# Minibinder design against a Bet_v_1 domain-containing protein from Cephalotus follicularis

A tyrosine near the end of the target's last helix marked the site, with its ring and hydroxyl offering both a packing surface and a hydrogen-bond partner. The target was a Bet_v_1 domain-containing protein from Cephalotus follicularis, possibly a single domain of it, and the binder was an 88-residue helical miniprotein. Every structure and every effect on binding was computed rather than measured.

Target sequence: MAQSSLSGKLQGEIETKAPAGKLHDAICKAYLIAKVCPEKIKSVDLQKGHWGTVGSIITWNYLIEGKPEISKTVTEAIDYDNKTLTFKSIEGDILKYYKSFKHNMQAIPNGEGSLVRWTLEYEKLNDDIPDPNSMLDLVTSSCKDVGAYLTRA

Starting design: LSAVYRDLVKELEKPNPDADEILKYVSLLDDREFIELVKNEAFRKRMKELKKLDKEGKLTKSEKKGYESALDARAKVKERHPEEMQNQ

The two are predicted to dock like this:
């Protein structure tokens, strides 16, 4: 019971007119996200490595329910053929609530656009920690904004 | 043409364009947008200036990285679209 309530997975999907490869590349590289989603993601800063590469370390400044937070991820995996990406949290405010946290994304071709699936995988520090629905909302809405930016006429 | 393309052109038209921003925008263009970019007057002017500065050894680190990246992208897009990149 306690173990099953601590480990969890949330999944959300959005549709976008952006082609899957273009969307995947933009999210992997990450550096325009703060420009596109300034109300939710205040800055995206490369700390180590190169944008869009496995092993890169990125600092994210963002809002969760209006509250500023800062966290760091390592880019754990990128698959350009299947359009997947994994960011693993390694430091910061998110780890005050979760023992582990991963953001997984897949861009799936859908006509000329994409269906984009986000999967959050996590282990809570204790039973009082809620599921990260606000983080899921942040990543899915930000992804939708990036897609709109990429296709805006 | 996307907002990425338009924001890139806006940056290119500034009196003092930011080489790091240009590189970031160019990296997000698809082939159709890049084909349009090589025809753009501001881009052509900037590439000529960068070529001149490169010959003189006066490129900043960011400008050199951006220049070389643009040349590589042009070669790759030309390989994929030879008829549309004719004379580029």
């Amino acid at each position: 019971m306690a173990q099953s309530s601590l480990s969890g997975k949330l999944q959300g999907e959005i549709e976008t007119k952006a082609p899957a490869g273009k969307l995947h590349d933009a999210i992997c590289k990450a550096y325009l996200i703060a420009k596109v989603c300034p109300e939710k993601i205040k800055s995206v800063d490369l700390q180590k490595g190169h944008w869009g590469t496995v092993g890169s370390i990125i600092t994210w400044n963002y809002l969760i329910e209006g509250k500023p937070e800062i966290s760091k991820t390592v880019t754990e995996a990128i698959d350009y053929d299947n359009k997947t990406l994994t960011f693993k949290s390694i430091e910061g405010d998110i780890l005050k609530y979760y023992k582990s946290f991963k953001h997984n994304m897949q861009a799936i071709p859908n006509g000329e656009g994409s269906l984009v699936r986000w999967t959050l995988e996590y282990e809570k520090l204790n039973d009082d920690i809620p599921d990260p629905n606000s983080m899921l909302d942040l990543v899915t809405s930000s992804c939708k904004d990036v897609g709109a930016y990429l296709t805006r006429a | 043409l996307s907002a990425v393309y338009r924001d890139l052109v806006k940056e290119l038209e500034k009196p003092n364009p930011d080489a790091d921003e240009i590189l970031k925008y160019v990296s997000l263009l698809d082939d159709r947008e890049f084909i349009e970019l090589v025809k753009n007057e501001a881009f052509r002017k900037r590439m000529k200036e960068l070529k001149k500065l490169d010959k003189e050894g006066k490129l900043t680190k960011s400008e050199k990285k951006g220049y070389e990246s643009a040349l590589d992208a042009r070669a790759k897009v030309k390989e994929r679209h030879p008829e549309e990149m004719q004379n580029q």

At the start, the binder's first helix lay against target Y149, R152 and A153. Its second helix met target A26, Y31, L32 and K35, and E33 in its third helix paired with target K22. Each design was made by editing the best one so far, called the reference, and was compared with it. All edits were to the binder.

1. L28M, in the second helix, scored below the reference. The leucine had packed against target A26 and L32, whereas the methionine design could not be placed on the target with confidence. A branched side chain may have fitted this nonpolar patch better than a longer, more flexible one. L28 was kept.

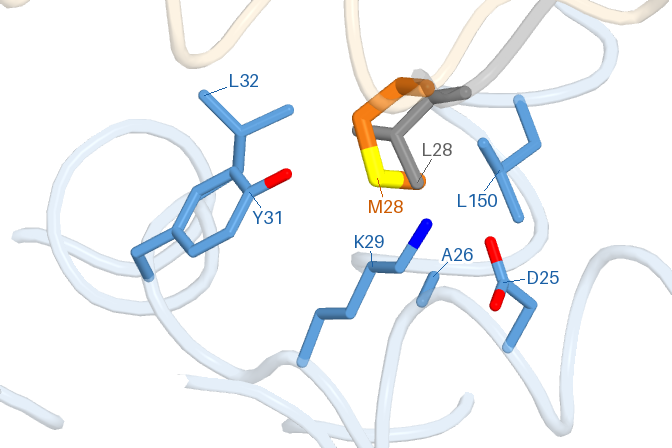
Binder edit L28M near target A26, K29, Y31 and L32, with the old side chain in gray, the new one in orange and target residues in blue. Dashes in these pictures mark polar contacts in a single prediction; the description keeps to bonds found in a majority of the models.

2. With E33A, in the third helix, the design scored below the reference. The glutamate had formed a salt bridge with target K22, which alanine cannot do, and no reliable binding pose emerged. Losing that charge pair was a plausible cause, and E33 stayed.

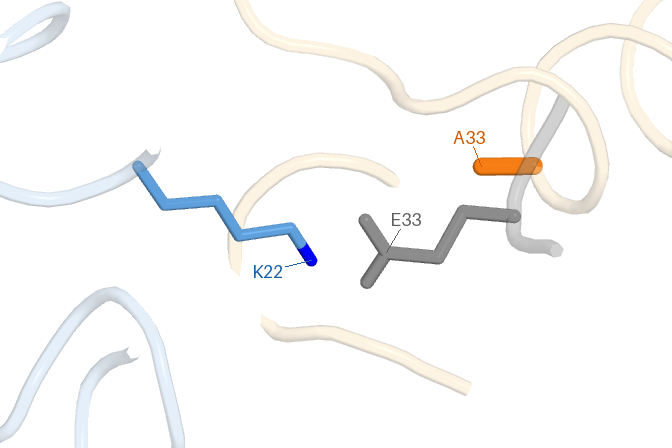
Binder edit E33A beside target K22.

3. The loop edit D30N scored below the reference. The aspartate had only grazed target K22, yet its neutral counterpart left the binder's placement uncertain. So faint a contact explained little, although a negative charge near the lysine may have helped from a distance. The edit was dropped.

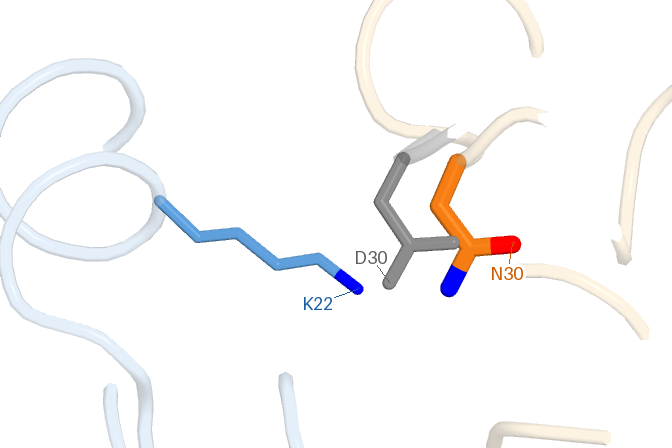
Binder edit D30N beside target K22.

4. D20N and K24V, made together in the second helix, scored far above the reference. K24 had packed on target Y31 and hydrogen-bonded to it through the backbone, while valine packed on both Y31 and L32. N20 brushed Y31, where D20 had made no lasting contact. Binder D18 gained a hydrogen bond to Y31, and binder E21 packed on that ring and formed a salt bridge with target K35. Some contacts were lost, including the hydrogen bond from binder S27 to Y31. A compact nonpolar residue plausibly suited this surface better than lysine, but neither edit was tested alone, so the credit belonged to the pair. Both were carried forward.

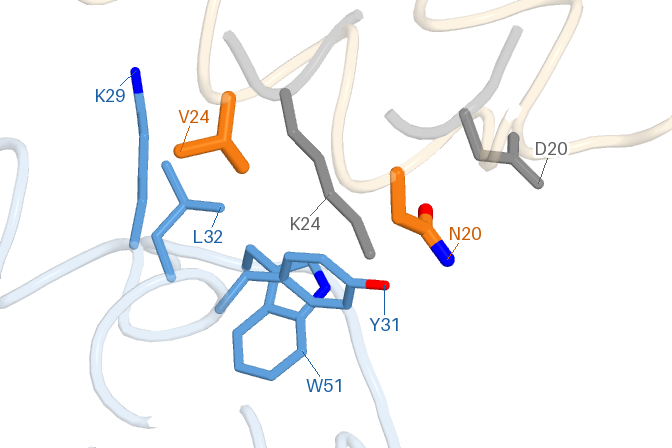
Binder edits K24V and D20N with target K29, Y31, L32 and W51.

5. Y25L, also in the second helix, scored above the reference. Both side chains packed on target L32. Elsewhere, binder D7 came to pack on target Y149, and binder S27 gained a hydrogen bond to target K29. Leucine may have preserved the nonpolar contact while its smaller bulk let the neighbouring residues settle. This design became the reference.

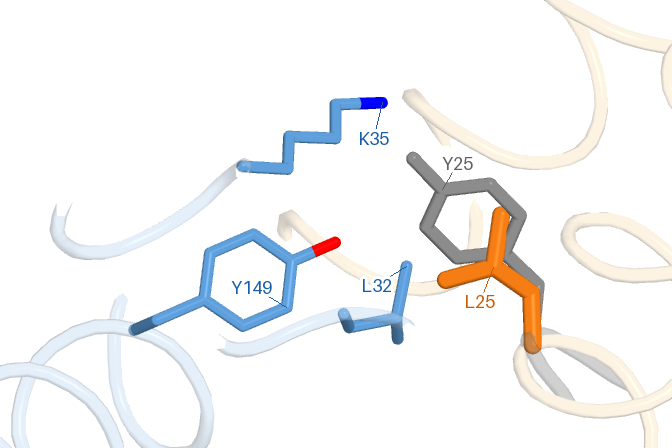
Binder edit Y25L with target L32, K35 and Y149.

6. The design carrying E21Q, in the second helix, scored about level with the reference. The glutamate had packed on target Y31 and L32 and formed a salt bridge with K35. Glutamine packed on all of them without the charge pair, and binder V24 lost touch with Y31. The salt bridge therefore seemed dispensable when a side chain of similar shape took its place. E21 was retained.

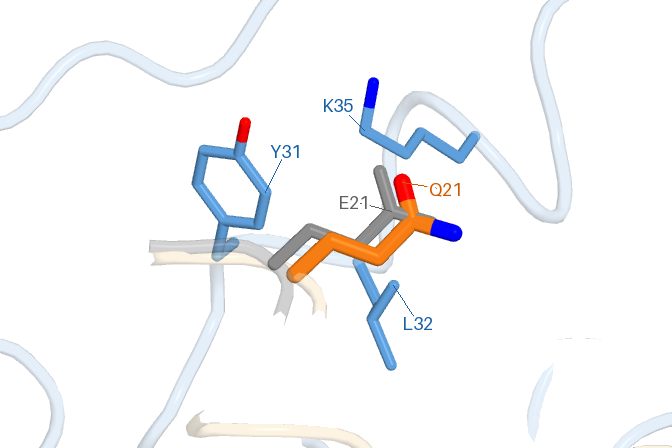
Binder edit E21Q with target Y31, L32 and K35.

7. L25D scored below the reference. Where leucine had packed on target L32, aspartate hardly reached it, and binder D7 no longer packed on target Y149. A short, charged side chain was probably a poor partner for a leucine, since it offers little nonpolar surface and is costly to shield from water. L25 stayed.

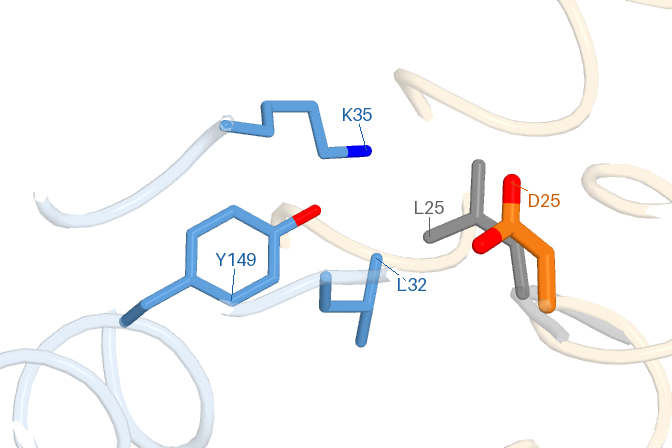
Binder edit L25D with target L32, K35 and Y149.

8. In the fifth helix, K65Y scored above the reference. Lysine and tyrosine both packed on H50 in a target loop, so the contacts alone did not account for the gain. An aromatic ring may have given the histidine a broader, more rigid surface to rest against. Y65 was carried forward.

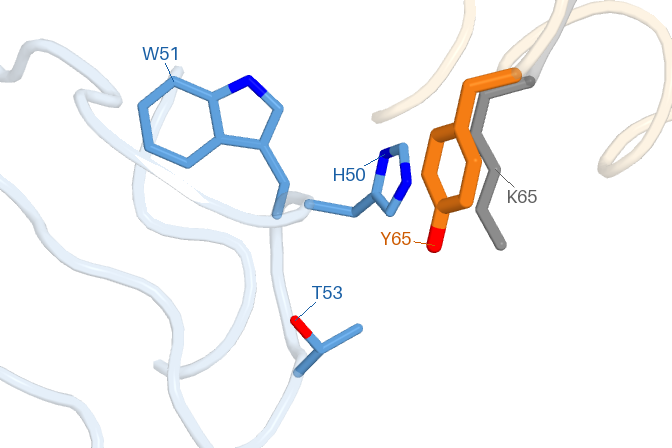
Binder edit K65Y with target H50, W51 and T53.

9. A3H, in the first helix, scored about the same as the reference. Alanine had packed on target R152, and their backbones had been hydrogen-bonded. Histidine packed on target Y149, L150 and R152 and hydrogen-bonded to the backbone of Y149 and R152. Binder D18 gained packing on target Y31, while V24 lost it. The position evidently had room for a larger residue, but the added contacts brought no predicted benefit, and A3 was kept.

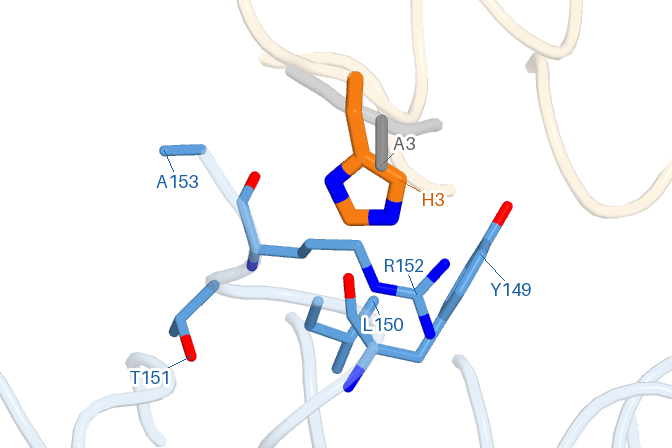
Binder edit A3H with target Y149, L150, T151, R152 and A153.

10. The L25V design scored below the reference. Valine made only a glancing contact with target L32, on which leucine had packed. Binder S27 stopped packing on target K29 and gained a hydrogen bond to target D25. Together with the tyrosine and aspartate results, this suggested that nonpolar character was not enough and that leucine had about the right reach and bulk. The edit was discarded.

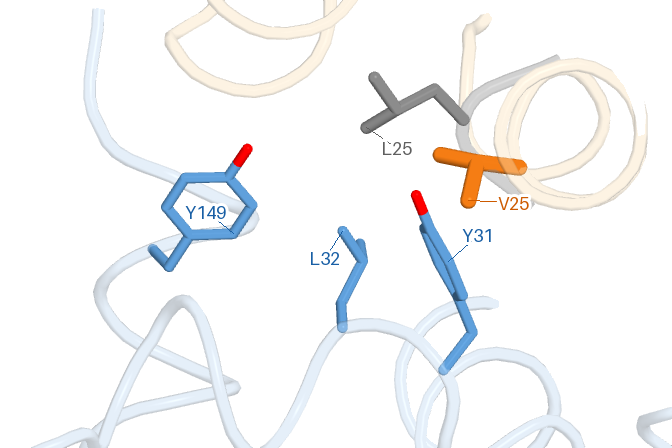
Binder edit L25V with target Y31, L32 and Y149.

11. E33D scored below the reference. By this stage the glutamate only skimmed target K22, and the shorter aspartate made no persistent target contact. The hydrogen bonds from binder N20 to target W51 and from the backbone of binder L28 to K22 also disappeared. Since alanine had fared poorly too, the position seemed to need glutamate's length as well as, perhaps, its charge. E33 remained.

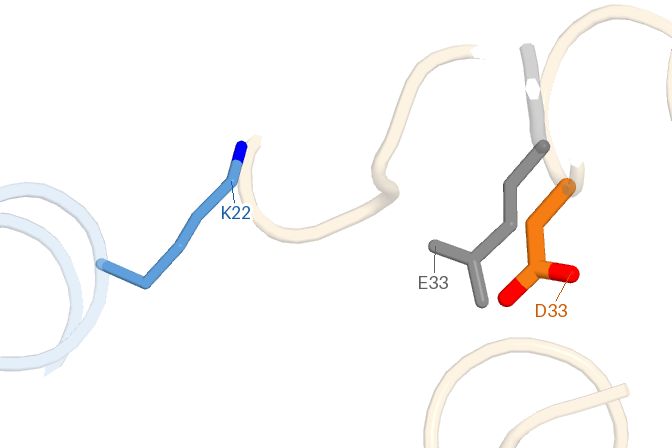
Binder edit E33D beside target K22.

12. With L23G, in the second helix, the design scored above the reference. The leucine had just brushed target W51, and glycine made no lasting contact. Packing appeared between binder D18 and target Y31, binder E21 and target K35, and binder L25 and target Y149. It was lost between binder V24 and target Y31, binder S27 and target K29, and binder Y65 and target H50. Glycine usually destabilizes a helix, so the gain was probably indirect, with the missing bulk perhaps letting the binder reseat. This design became the reference.

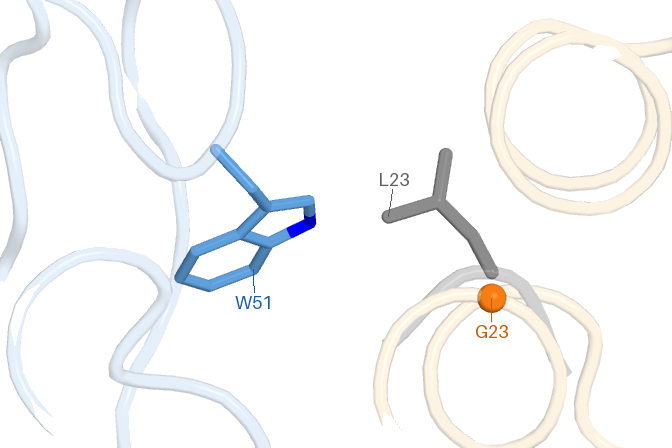
Binder edit L23G beside target W51.

13. L1Q at the N-terminus and Y65Q in the fifth helix together scored below the reference. L1 had lightly touched target A153, and Q1 found no regular partner. Y65 had by then been packing on target W51, whereas Q65 packed on L46. Binder A3 lost its packing and backbone hydrogen bond with target R152, and binder D18 lost its hydrogen bond to target Y31. New polar contacts from binder R6, D7 and E21 apparently did not compensate. The loss of the aromatic ring may have mattered, but the edits were not separated, and neither was kept.

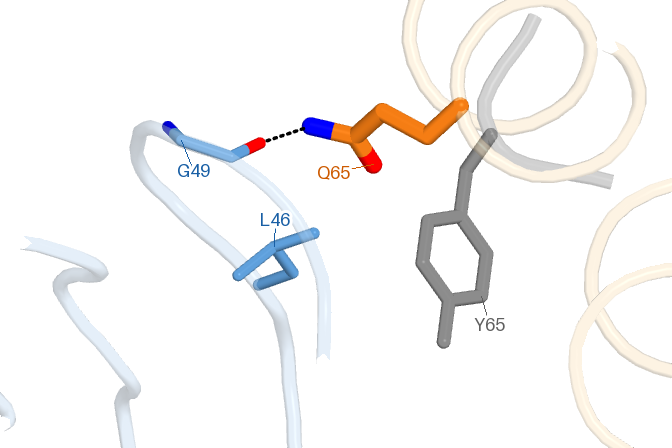
Binder edit Y65Q with target L46 and G49, with the old binder laid onto the new pose.

14. D7A, in the first helix, scored far below the reference. The aspartate had both hydrogen-bonded to target Y149 and packed against it, while alanine scarcely touched it. Binder L25 also lost its packing on Y149, and binder N20 its packing on target W51, although binder E21 gained some on target Y31. A carboxylate is a good acceptor for a tyrosine hydroxyl, and this pairing probably helped anchor the binder. D7 was kept.

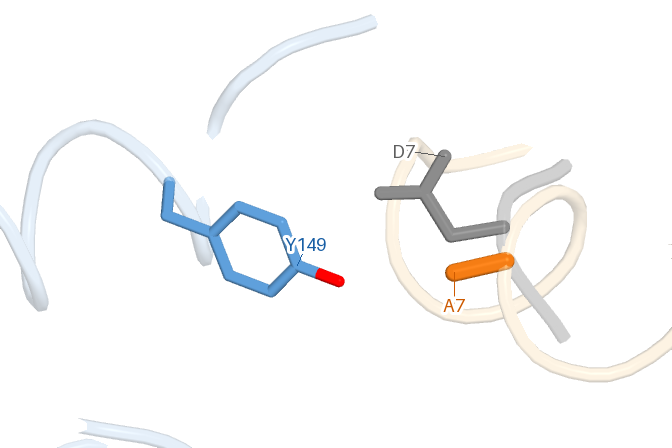
Binder edit D7A beside target Y149.

15. The loop edit D18S scored far below the reference. The aspartate had packed on target Y31, hydrogen-bonded to it and formed a salt bridge with target K35. Serine held none of these contacts, and binder N20 came away from target Y31 and W51. New packing by binder E21 and V24 on Y31, and by binder Y65 on target H50, did not make up the difference. Serine presumably lacked the reach and charge to engage the tyrosine and lysine together. D18 stayed.

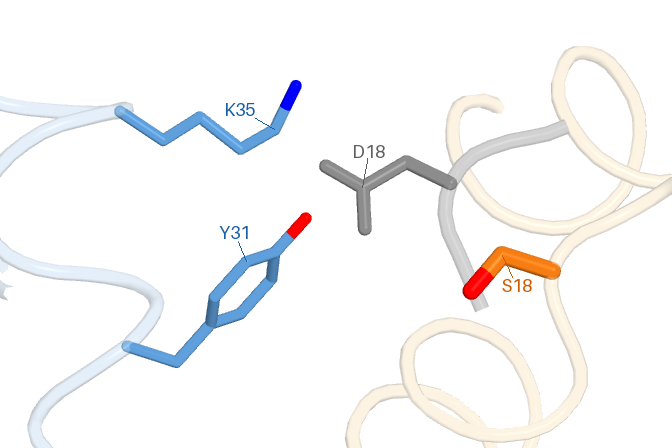
Binder edit D18S with target Y31 and K35.

The best design overall was design 12, which carried D20N, L23G, K24V, Y25L and K65Y. It scored far above the starting design, and its interface was predicted with confidence.

Final design: LSAVYRDLVKELEKPNPDANEIGVLVSLLDDREFIELVKNEAFRKRMKELKKLDKEGKLTKSEKYGYESALDARAKVKERHPEEMQNQ

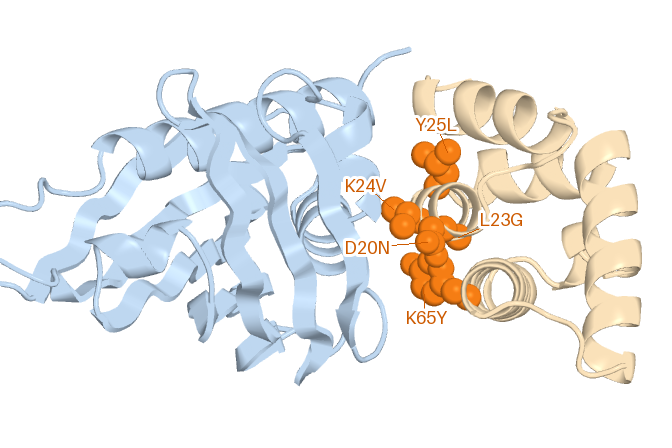
The final complex, with the target in pale blue, the binder in pale orange and the side chains that differ from the start as orange spheres.

The predictions favored a binder with an aspartate at each of the site's tyrosines: D7 against target Y149, and D18 against target Y31 and K35. Between these anchors they favored aliphatic side chains, with binder V24 on target K29 and L32, L25 on target L32 and Y149, and L28 on target A26. Near target K22, they preferred binder D30 and E33 to the replacements tried. At the target loop holding W51, the best design used the amide of N20 and the ring of Y65, with no side chain at position 23, although N20 and V24 were introduced only as a pair. Binder positions 3 and 21 tolerated histidine and glutamine, respectively, without gain. The predictions argued most strongly against shrinking and neutralizing either anchoring aspartate. They also disfavored a short, charged or bulky aromatic residue at position 25, methionine at 28, and removing or shortening the acidic side chains near target K22.